Client: The target is the PTS sugar transporter subunit IIB from Lactobacillus: MAKVPSVFFICGNGLGSSLACQMEADDAFKEAGIDVNSNHDSISAAPSLNADVIVSASNFKSQFDNTQIDPHTQIVYLDNIVDKEEIKKKVLPIVKQIARK

The starting minibinder is: SSPRDRAIARRLIERAERAVEHPEDGELAREALEELRRLLPDAFRLFLEESKGVYEHFLRISPEAGNLFTAKLIIDVLRSQ

Here is the predicted structure of the unmutated complex.
């Protein structure tokens, strides 16, 4: 039975940059024909999220290393959060794998 | 925030949501943003901070992408208040 993956975009204050990344990723998900439940939030909300995937910028890795995140949540780091090709390369395979479960 | 400010924010969110529905009509996003600037200036300042460097990216994609980002960011800023 296919699952709709839950993906949270978390970088910066959870507003402008997180929204921008989400918009590019949603476009990539649409192009690939995959349903994803996408959201964005601040890094302070991360411990309380019930997400399958968190997508963030590489410069936030140390903050996530110091934050308690659900061990089942996969964290993906992007070097350019609005680069659709990087998103397709790094995020799309993971959400497709989760959707098959 | 005051009850008056929350009521204004709720109405502005509704206007911004119409702009999300019609990104091809740039006047909707522009008008929502102008109302934000006029009625809720602290929220407008946050909008400016969060749009910096990102709005230009979407504008290079298309005018519609810029309008959509603007409208969605207005909603997010207002809900963060």
């Amino acid at each position: 039975m296919a699952k709709v993956p839950s993906v949270f975009f978390i970088c910066g204050n959870g507003l402008g940059s997180s929204l921008a990344c989400q918009m590019e990723a949603d476009d990539a998900f649409k192009e690939a024909g995959i349903d994803v439940n996408s959201n964005h939030d601040s890094i302070s909300a991360a411990p309380s999220l019930n997400a399958d995937v968190i997508v963030s910028a590489s410069n936030f890795k140390s903050q996530f290393d110091n934050t308690q995140i659900d061990p089942h949540t996969q964290i993906v780091y992007l070097d350019n959060i609005v680069d659709k090709e990087e998103i397709k390369k790094k995020v799309l395979p993971i959400v497709k794998q989760i959707a098959r479960k | 925030s005051s009850p008056r400010d929350r009521a204004i924010a709720r109405r502005l969110i509704e206007r911004a949501e119409r702009a999300v529905e019609h990104p091809e009509d740039g006047e909707l996003a522009r008008e929502a943003l102008e109302e934000l600037r006029r009625l809720l200036p602290d929220a407008f300042r946050l909008f400016l901070e969060e749009s910096k460097g990102v709005y230009e990216h979407f504008l290079r994609i298309s005018p519609e992408a810029g309008n959509l980002f603007t409208a969605k960011l207005i909603i997010d800023v207002l809900r963060s208040q």

Consultant: Every structure and effect here comes from computing and comparing predictions, not from measurement.

Client: Is the E50L variant predicted to be a stronger or weaker binder than the starting design?

Consultant: Much weaker. Glu50, in binder helix 3, hydrogen-bonds to the target's Asn13 and Gly16 backbone and rests against its Leu15. With leucine there, the binder cannot be placed reliably on the target. A leucine side chain cannot form those hydrogen bonds, and losing them with nothing in return is the likely cost. The starting design stays.

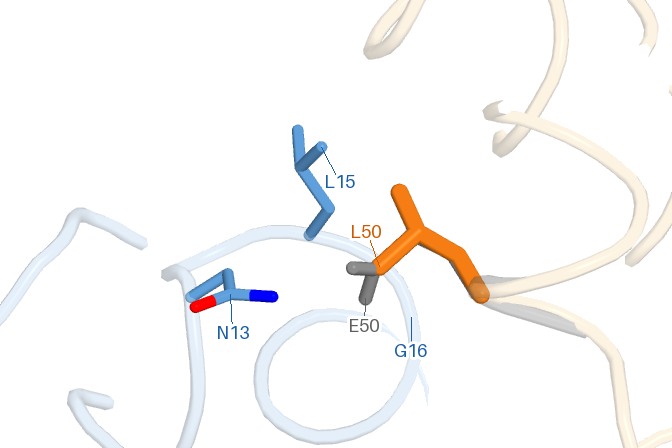
E50L laid onto the earlier pose, with the old side chain gray, the new one orange, and target residues Asn13, Leu15 and Gly16 blue. Here and below, any dashes link polar atoms that lie close in one sampled model; the description keeps to bonds found in a majority of the models.

Client: How's predicted binding affected by D76S?

Consultant: Positively. Asp76, in binder helix 5, hydrogen-bonds to target His40, and serine keeps that bond, so the contacts alone don't explain the gain. A small, neutral hydroxyl may be cheaper to shield from water than a carboxylate. D76S is carried forward.

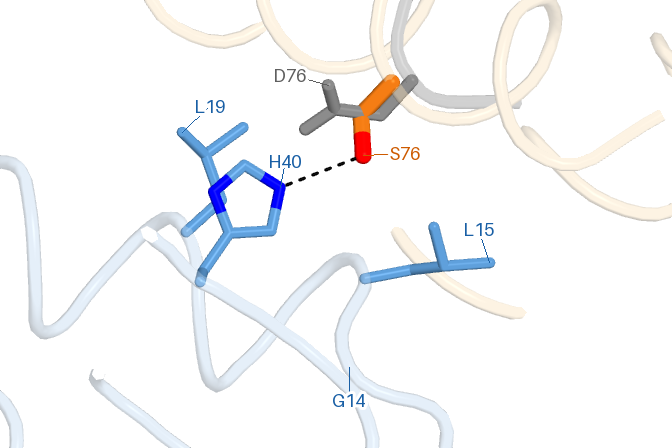
D76S with target residues Gly14, Leu15, Leu19 and His40.

Client: Does E17R make this a weaker binder of the target?

Consultant: No, predicted binding is about unchanged. Position 17 lies in binder helix 1, where neither glutamate nor arginine makes a lasting contact with the target. That probably explains why reversing the charge matters so little. The mutation isn't kept.

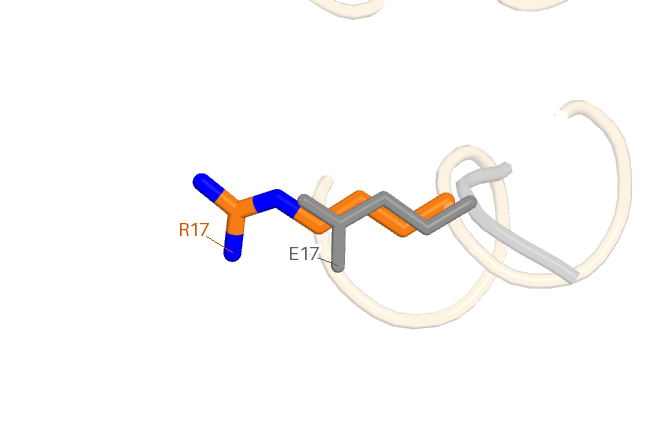
E17R, with no target residue near enough to draw.

Client: Does K72E improve complementarity at the interface?

Consultant: No, modelled binding worsens. Lys72 in binder helix 5 lies against target Leu19, as does the glutamate. Lysine's longer hydrocarbon stem may cover the leucine better while holding its charge farther away, though the change of charge itself could also matter. Lysine stays.

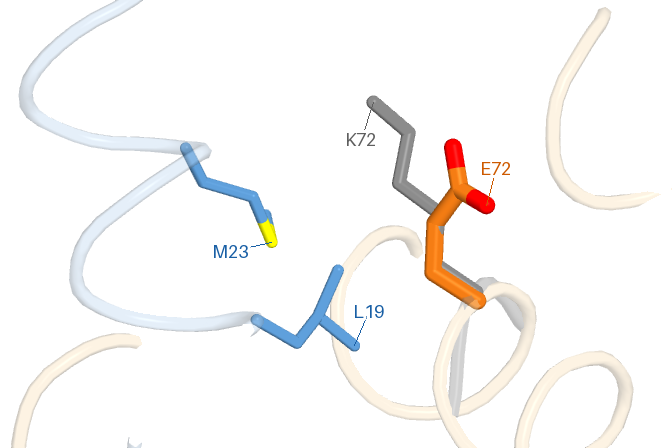
K72E beside target Leu19 and Met23.

Client: Say whether F69K hurts or helps binding.

Consultant: It's predicted to hurt badly. Phe69 in binder helix 5 sits against Leu19 and Met23 on a target helix, and the lysine variant finds no dependable binding position. Replacing an aromatic ring with a flexible, charged chain probably suits this greasy surface poorly. The mutation is dropped.

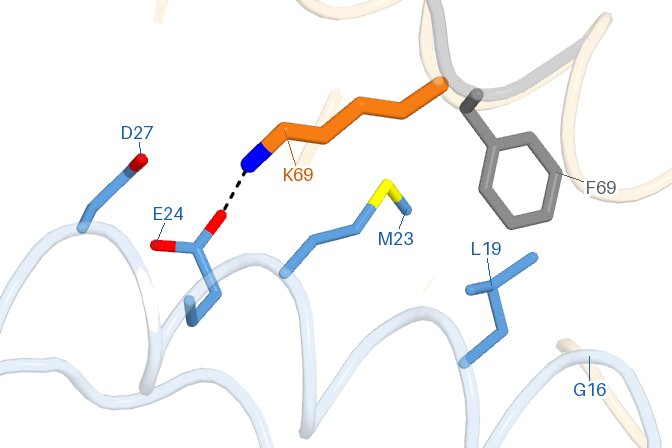
F69K with target Gly16, Leu19, Met23, Glu24 and Asp27.

Client: In your view, is L73W a gain or a loss for binding?

Consultant: Seemingly a large loss, going by the prediction. Leu73 in binder helix 5 meets target Leu15, whereas tryptophan leaves the arrangement of the complex uncertain. Both side chains are hydrophobic, so I suspect the bulky indole doesn't fit the space. Leucine is retained.

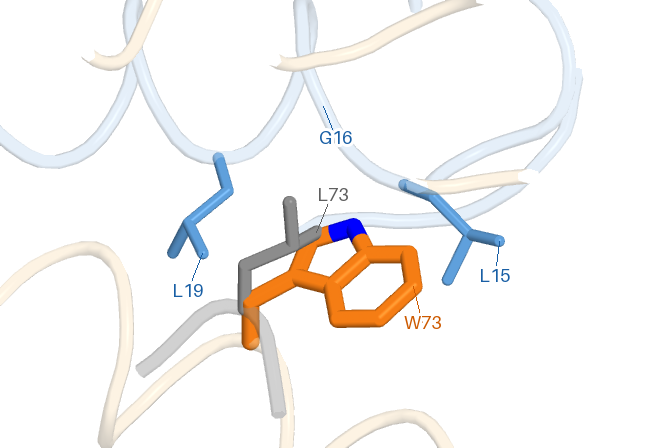
L73W near target Leu15, Gly16 and Leu19.

Client: Is L46D+I61Q+S76D a stronger or weaker binder than the best design so far?

Consultant: Weaker, as modelled. Leu46 in binder helix 3 leans on target Leu15, and aspartate gives up that contact. In binder helix 4, Ile61 only grazes target Glu24, while glutamine hydrogen-bonds to it. Binder Asp76 keeps the bond to target His40 and also presses against it, but binder Glu50 loses its bond to target Asn13.

S76D undoes an earlier gain and so plausibly contributes, though the shares of the three mutations can't be separated. None is kept.

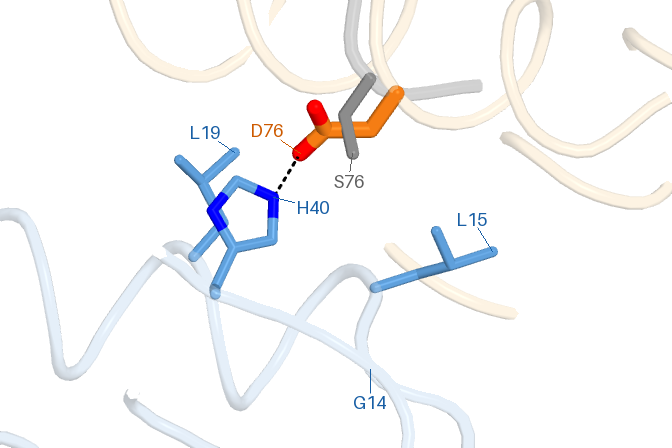
S76D with target Gly14, Leu15, Leu19 and His40.

Client: How's binding affected by F58R?

Consultant: Very negatively, in the prediction. Phe58 in binder helix 4 covers target Ala20 and Met23, and with arginine no convincing complex emerges. Target Glu24 is nearby as a possible charge partner, but that apparently can't make up for the ring's fit on the nonpolar patch. Phenylalanine stays.

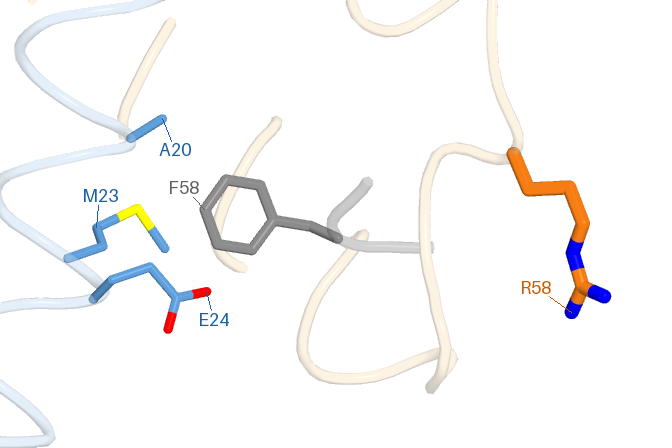
F58R laid onto the earlier pose, with target Ala20, Met23 and Glu24.

Client: Does E50G+V54Y+A65R make this a weaker binder?

Consultant: No, it's predicted to be a far stronger one. Val54 in binder helix 4 only brushes target Gly16 and Ala20, while tyrosine spreads across the target's Gly16, Ser17, Ala20, Ile81 and Val82. In binder helix 5, Ala65 has no regular partner, but arginine forms a salt bridge with target Asp27.

Binder Gly50 loses the glutamate's hydrogen bonds and just skims target Gly16, and binder Leu46 comes off target Leu15. Meanwhile the binder's Phe58 and Phe69 pick up target Glu24 and Ala20, respectively. Glycine may make room for the tyrosine, whose contacts could repay the lost bonds, but no single mutation can be credited. All three are carried forward with D76S.

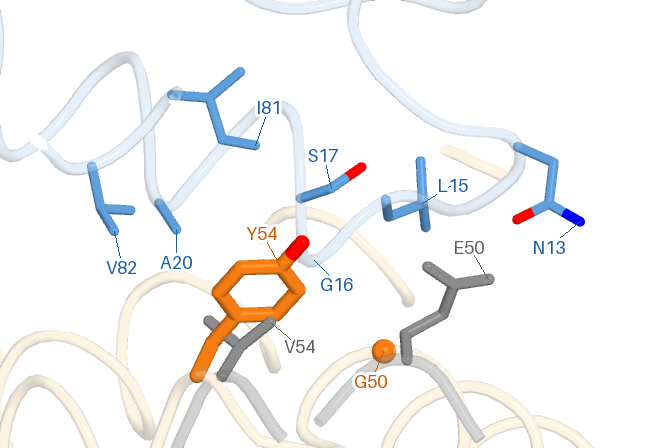
V54Y and E50G with target Asn13, Leu15, Gly16, Ser17, Ala20, Ile81 and Val82.

Client: Does I61D+L73I+V77L improve complementarity with the target?

Consultant: No, computed binding worsens sharply. Where binder Ile61 lightly touches target Glu24, aspartate sets one negative charge beside another. In binder helix 5, Ile73 keeps leucine's contacts with target Leu15 and Leu19, and Leu77 settles onto that Leu15, which valine hardly reaches. Binder Arg65 also gains a salt bridge to target Glu24. Charge repulsion is a plausible culprit, though it isn't tested alone. The design is set aside.

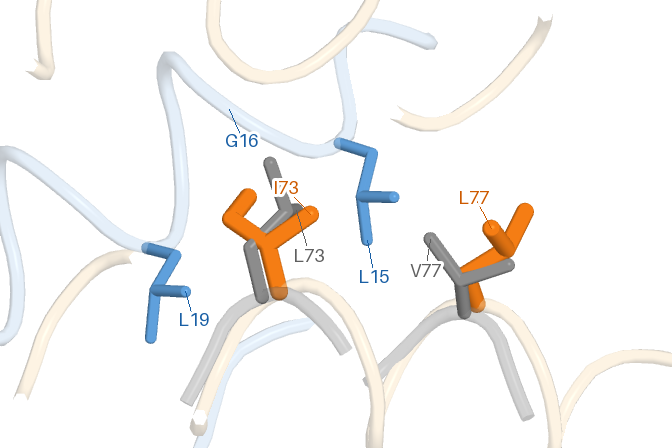
L73I and V77L with target Leu15, Gly16 and Leu19.

Client: Say whether K72G hurts or helps.

Consultant: It hurts predicted binding. In the best design so far, Lys72 lies along target Leu19 and Met23. Glycine scarcely reaches that Leu19, and binder Leu73 loses contact with it too. Together with K72E, this suggests that lysine's long stem is useful packing material. Glycine may also loosen the helix. Lysine remains.

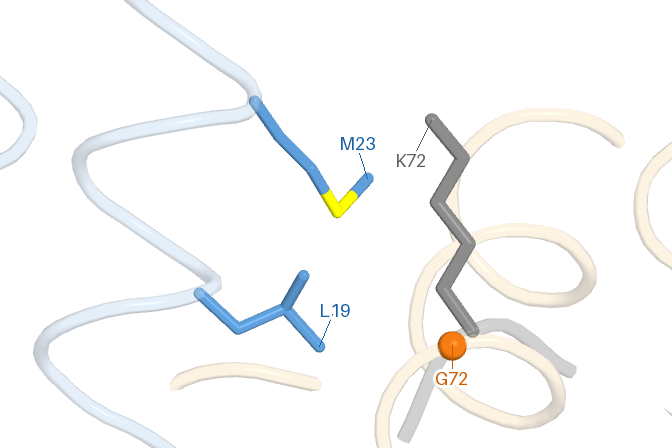
K72G beside target Leu19 and Met23.

Client: Would you call F58H a gain or a loss for binding?

Consultant: Seemingly a heavy loss, as computed. Binder Phe58 contacts target Ala20, Met23 and Glu24, and histidine loses the last of these. Binder Phe69 also slips off target Ala20, although binder Arg65 adds a salt bridge to target Glu24. A smaller, more polar ring appears to be a poor substitute here, and it isn't kept.

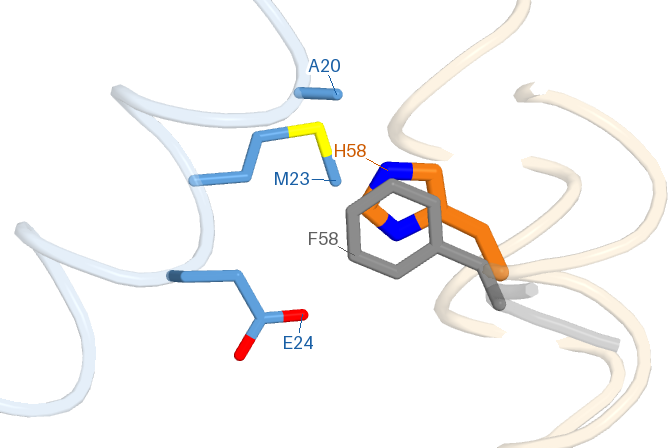
F58H with target Ala20, Met23 and Glu24.

Client: Is the F69L variant stronger or weaker than the best design so far?

Consultant: It's expected to be much weaker. Leucine keeps the ring's contacts with target Leu19 and Met23 but misses target Ala20, and binder Leu73 parts from target Leu15. Hydrophobicity alone seems insufficient at this position, and the ring's reach and flat face probably matter. Phenylalanine stays.

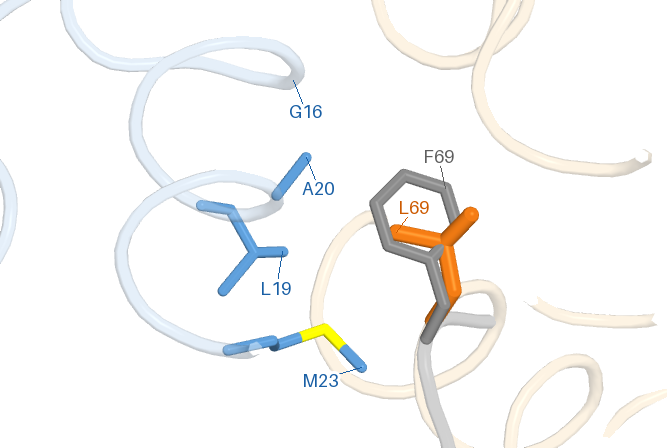
F69L with target Gly16, Leu19, Ala20 and Met23.

Client: How's predicted binding affected by S80F?

Consultant: It isn't, really. Ser80, at the end of binder helix 5, has only a glancing contact with target Leu15, and phenylalanine nestles against it. The added contact brings no clear benefit, perhaps because a residue so near the chain's end is loosely held. Serine is retained.

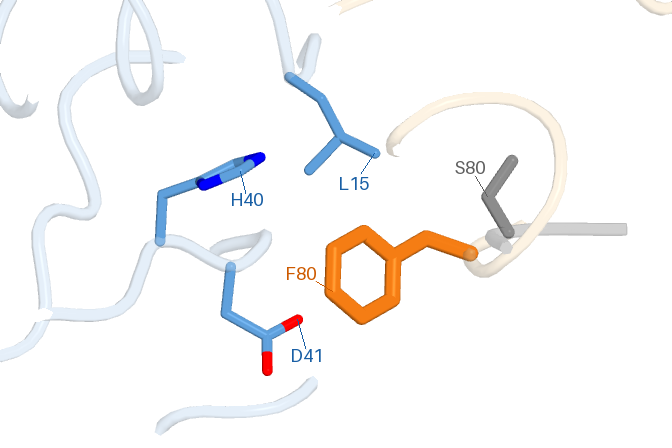
S80F near target Leu15, His40 and Asp41.

Client: Does F58L make this a weaker binder?

Consultant: Yes, far weaker by prediction. Phenylalanine spans target Ala20, Met23 and Glu24, whereas the leucine variant has no trustworthy placement on the target. Since leucine is also nonpolar, I infer that this site depends on the ring's size and shape as well. The mutation is discarded.

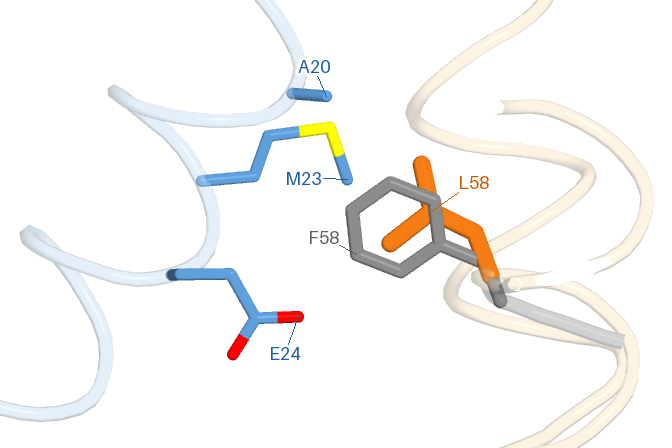
F58L with target Ala20, Met23 and Glu24.

Client: Does G66A improve the fit at the interface?

Consultant: Yes, modelled binding improves. Neither glycine nor alanine at this spot in binder helix 5 touches the target consistently, but binder Ser76 now rests against target Leu15. Alanine favors a helix more than glycine does, so it may steady or subtly reposition this one. That indirect route is only an inference. G66A is carried forward.

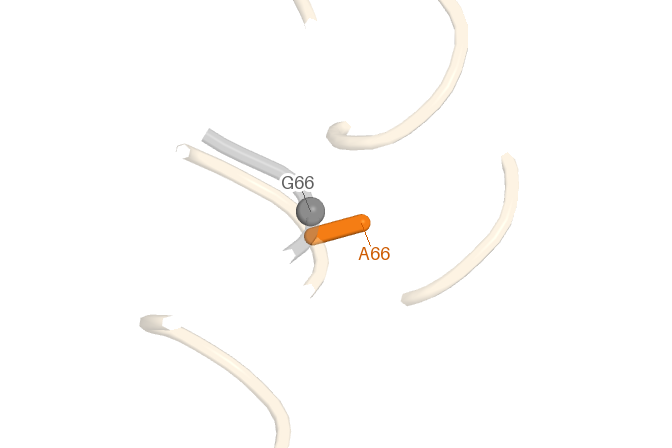
G66A, with no target residue near enough to draw.

Client: Say whether F69Y hurts or helps binding.

Consultant: Neither, according to the prediction. Tyrosine preserves the ring's contacts with target Leu19, Ala20 and Met23, and it also touches target Gly16 and hydrogen-bonds to its backbone. Binder Ser76 loses its contact with target Leu15. Keeping the ring probably explains the tolerance, while the new bond may only offset the cost of burying a hydroxyl. The best design so far keeps phenylalanine.

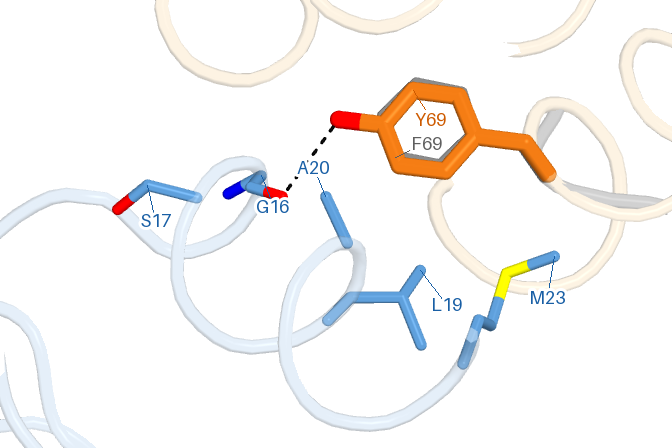
F69Y with target Gly16, Ser17, Leu19, Ala20 and Met23.

Client: Is K72V+L73F+S76Q a gain or a loss, in your view?

Consultant: Seemingly a large loss in predicted binding. Binder Val72 still meets target Leu19, and binder Phe73 adds target Gly16 to leucine's contacts with Leu15 and Leu19. Binder Gln76 keeps the bond to target His40, lies against it, and trades serine's packing against target Leu15 for a hydrogen bond to its backbone.

These contacts don't explain the drop. The larger side chains may crowd the interface, or valine may weaken the helix. None of the mutations is kept.

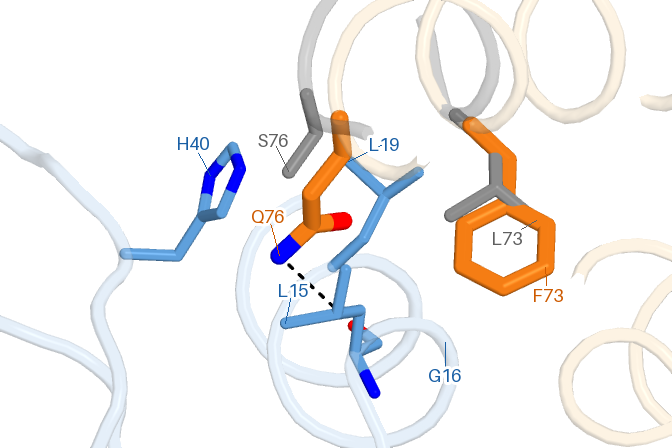
S76Q and L73F with target Leu15, Gly16, Leu19 and His40.

Client: Is F58Q a stronger or weaker binder than the best design so far?

Consultant: Far weaker, as predicted. The binder shifts on the target. In place of the ring's contacts with target Ala20, Met23 and Glu24, binder Gln58 makes a backbone hydrogen bond to target Asn13. Binder Tyr54 also loses the target's Gly16, Ile81 and Val82. This suggests that the phenylalanine helps hold the whole interface in register, and it stays.

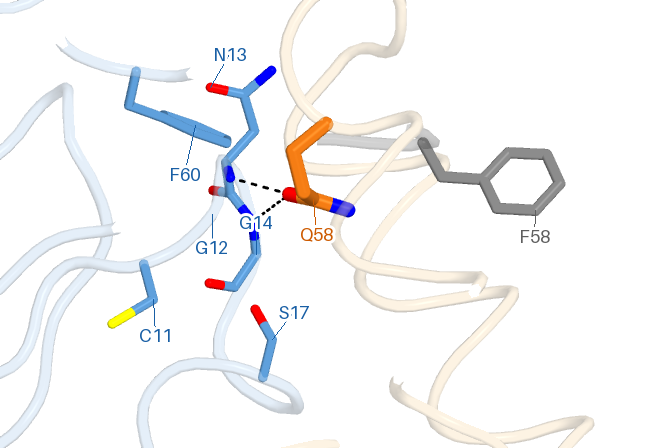
F58Q, with the old binder laid onto the new pose, near target Cys11, Gly12, Asn13, Gly14, Ser17 and Phe60.

Client: Which design is best overall?

Consultant: The one carrying E50G+V54Y+A65R+G66A+D76S. It's predicted to bind far better than the start, with a confidently modelled interface.

Its sequence is: SSPRDRAIARRLIERAERAVEHPEDGELAREALEELRRLLPDAFRLFLEGSKGYYEHFLRISPERANLFTAKLIISVLRSQ

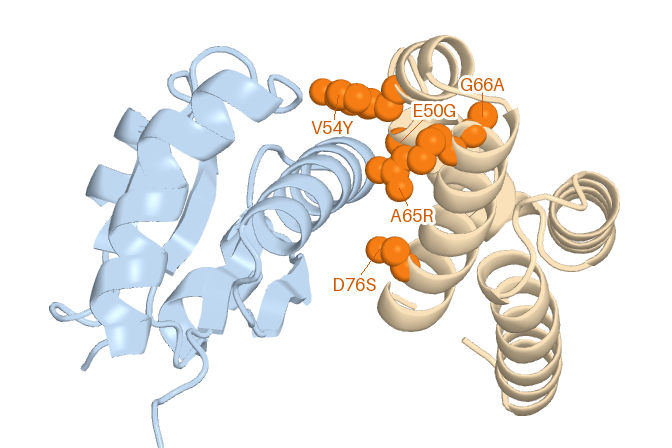
The whole final complex, with the target pale blue, the binder pale orange and the side chains that differ from the start as orange spheres.

Client: What does this target want from a binder?

Consultant: The predictions favor aromatic rings from binder helices 4 and 5 laid over the target helix bearing Leu19, Ala20 and Met23. Binder position 58 prefers phenylalanine to every replacement tried, and 69 accepts phenylalanine or tyrosine. Binder Tyr54 extends the cover to the target's Ile81 and Val82 loop, though its benefit is seen only together with Gly50 and Arg65.

Around the rings, the favored binder places Leu73 against target Leu15 and Leu19, the long Lys72 against target Leu19, and Leu68 against target Met23. Its polar links run from Ser76 to target His40, Arg65 to target Asp27, and His57 to target Glu24, although binder positions 57 and 68 are never varied. Small, neutral serine is preferred to aspartate at 76, and alanine to glycine at 66.

The predictions argue against charged, smaller or nonaromatic replacements at binder positions 58 and 69, tryptophan at 73, glycine or glutamate at 72, and possibly an acid at 61 facing target Glu24. Added contacts don't reliably improve predicted binding, so preserving the fit of the rings comes first.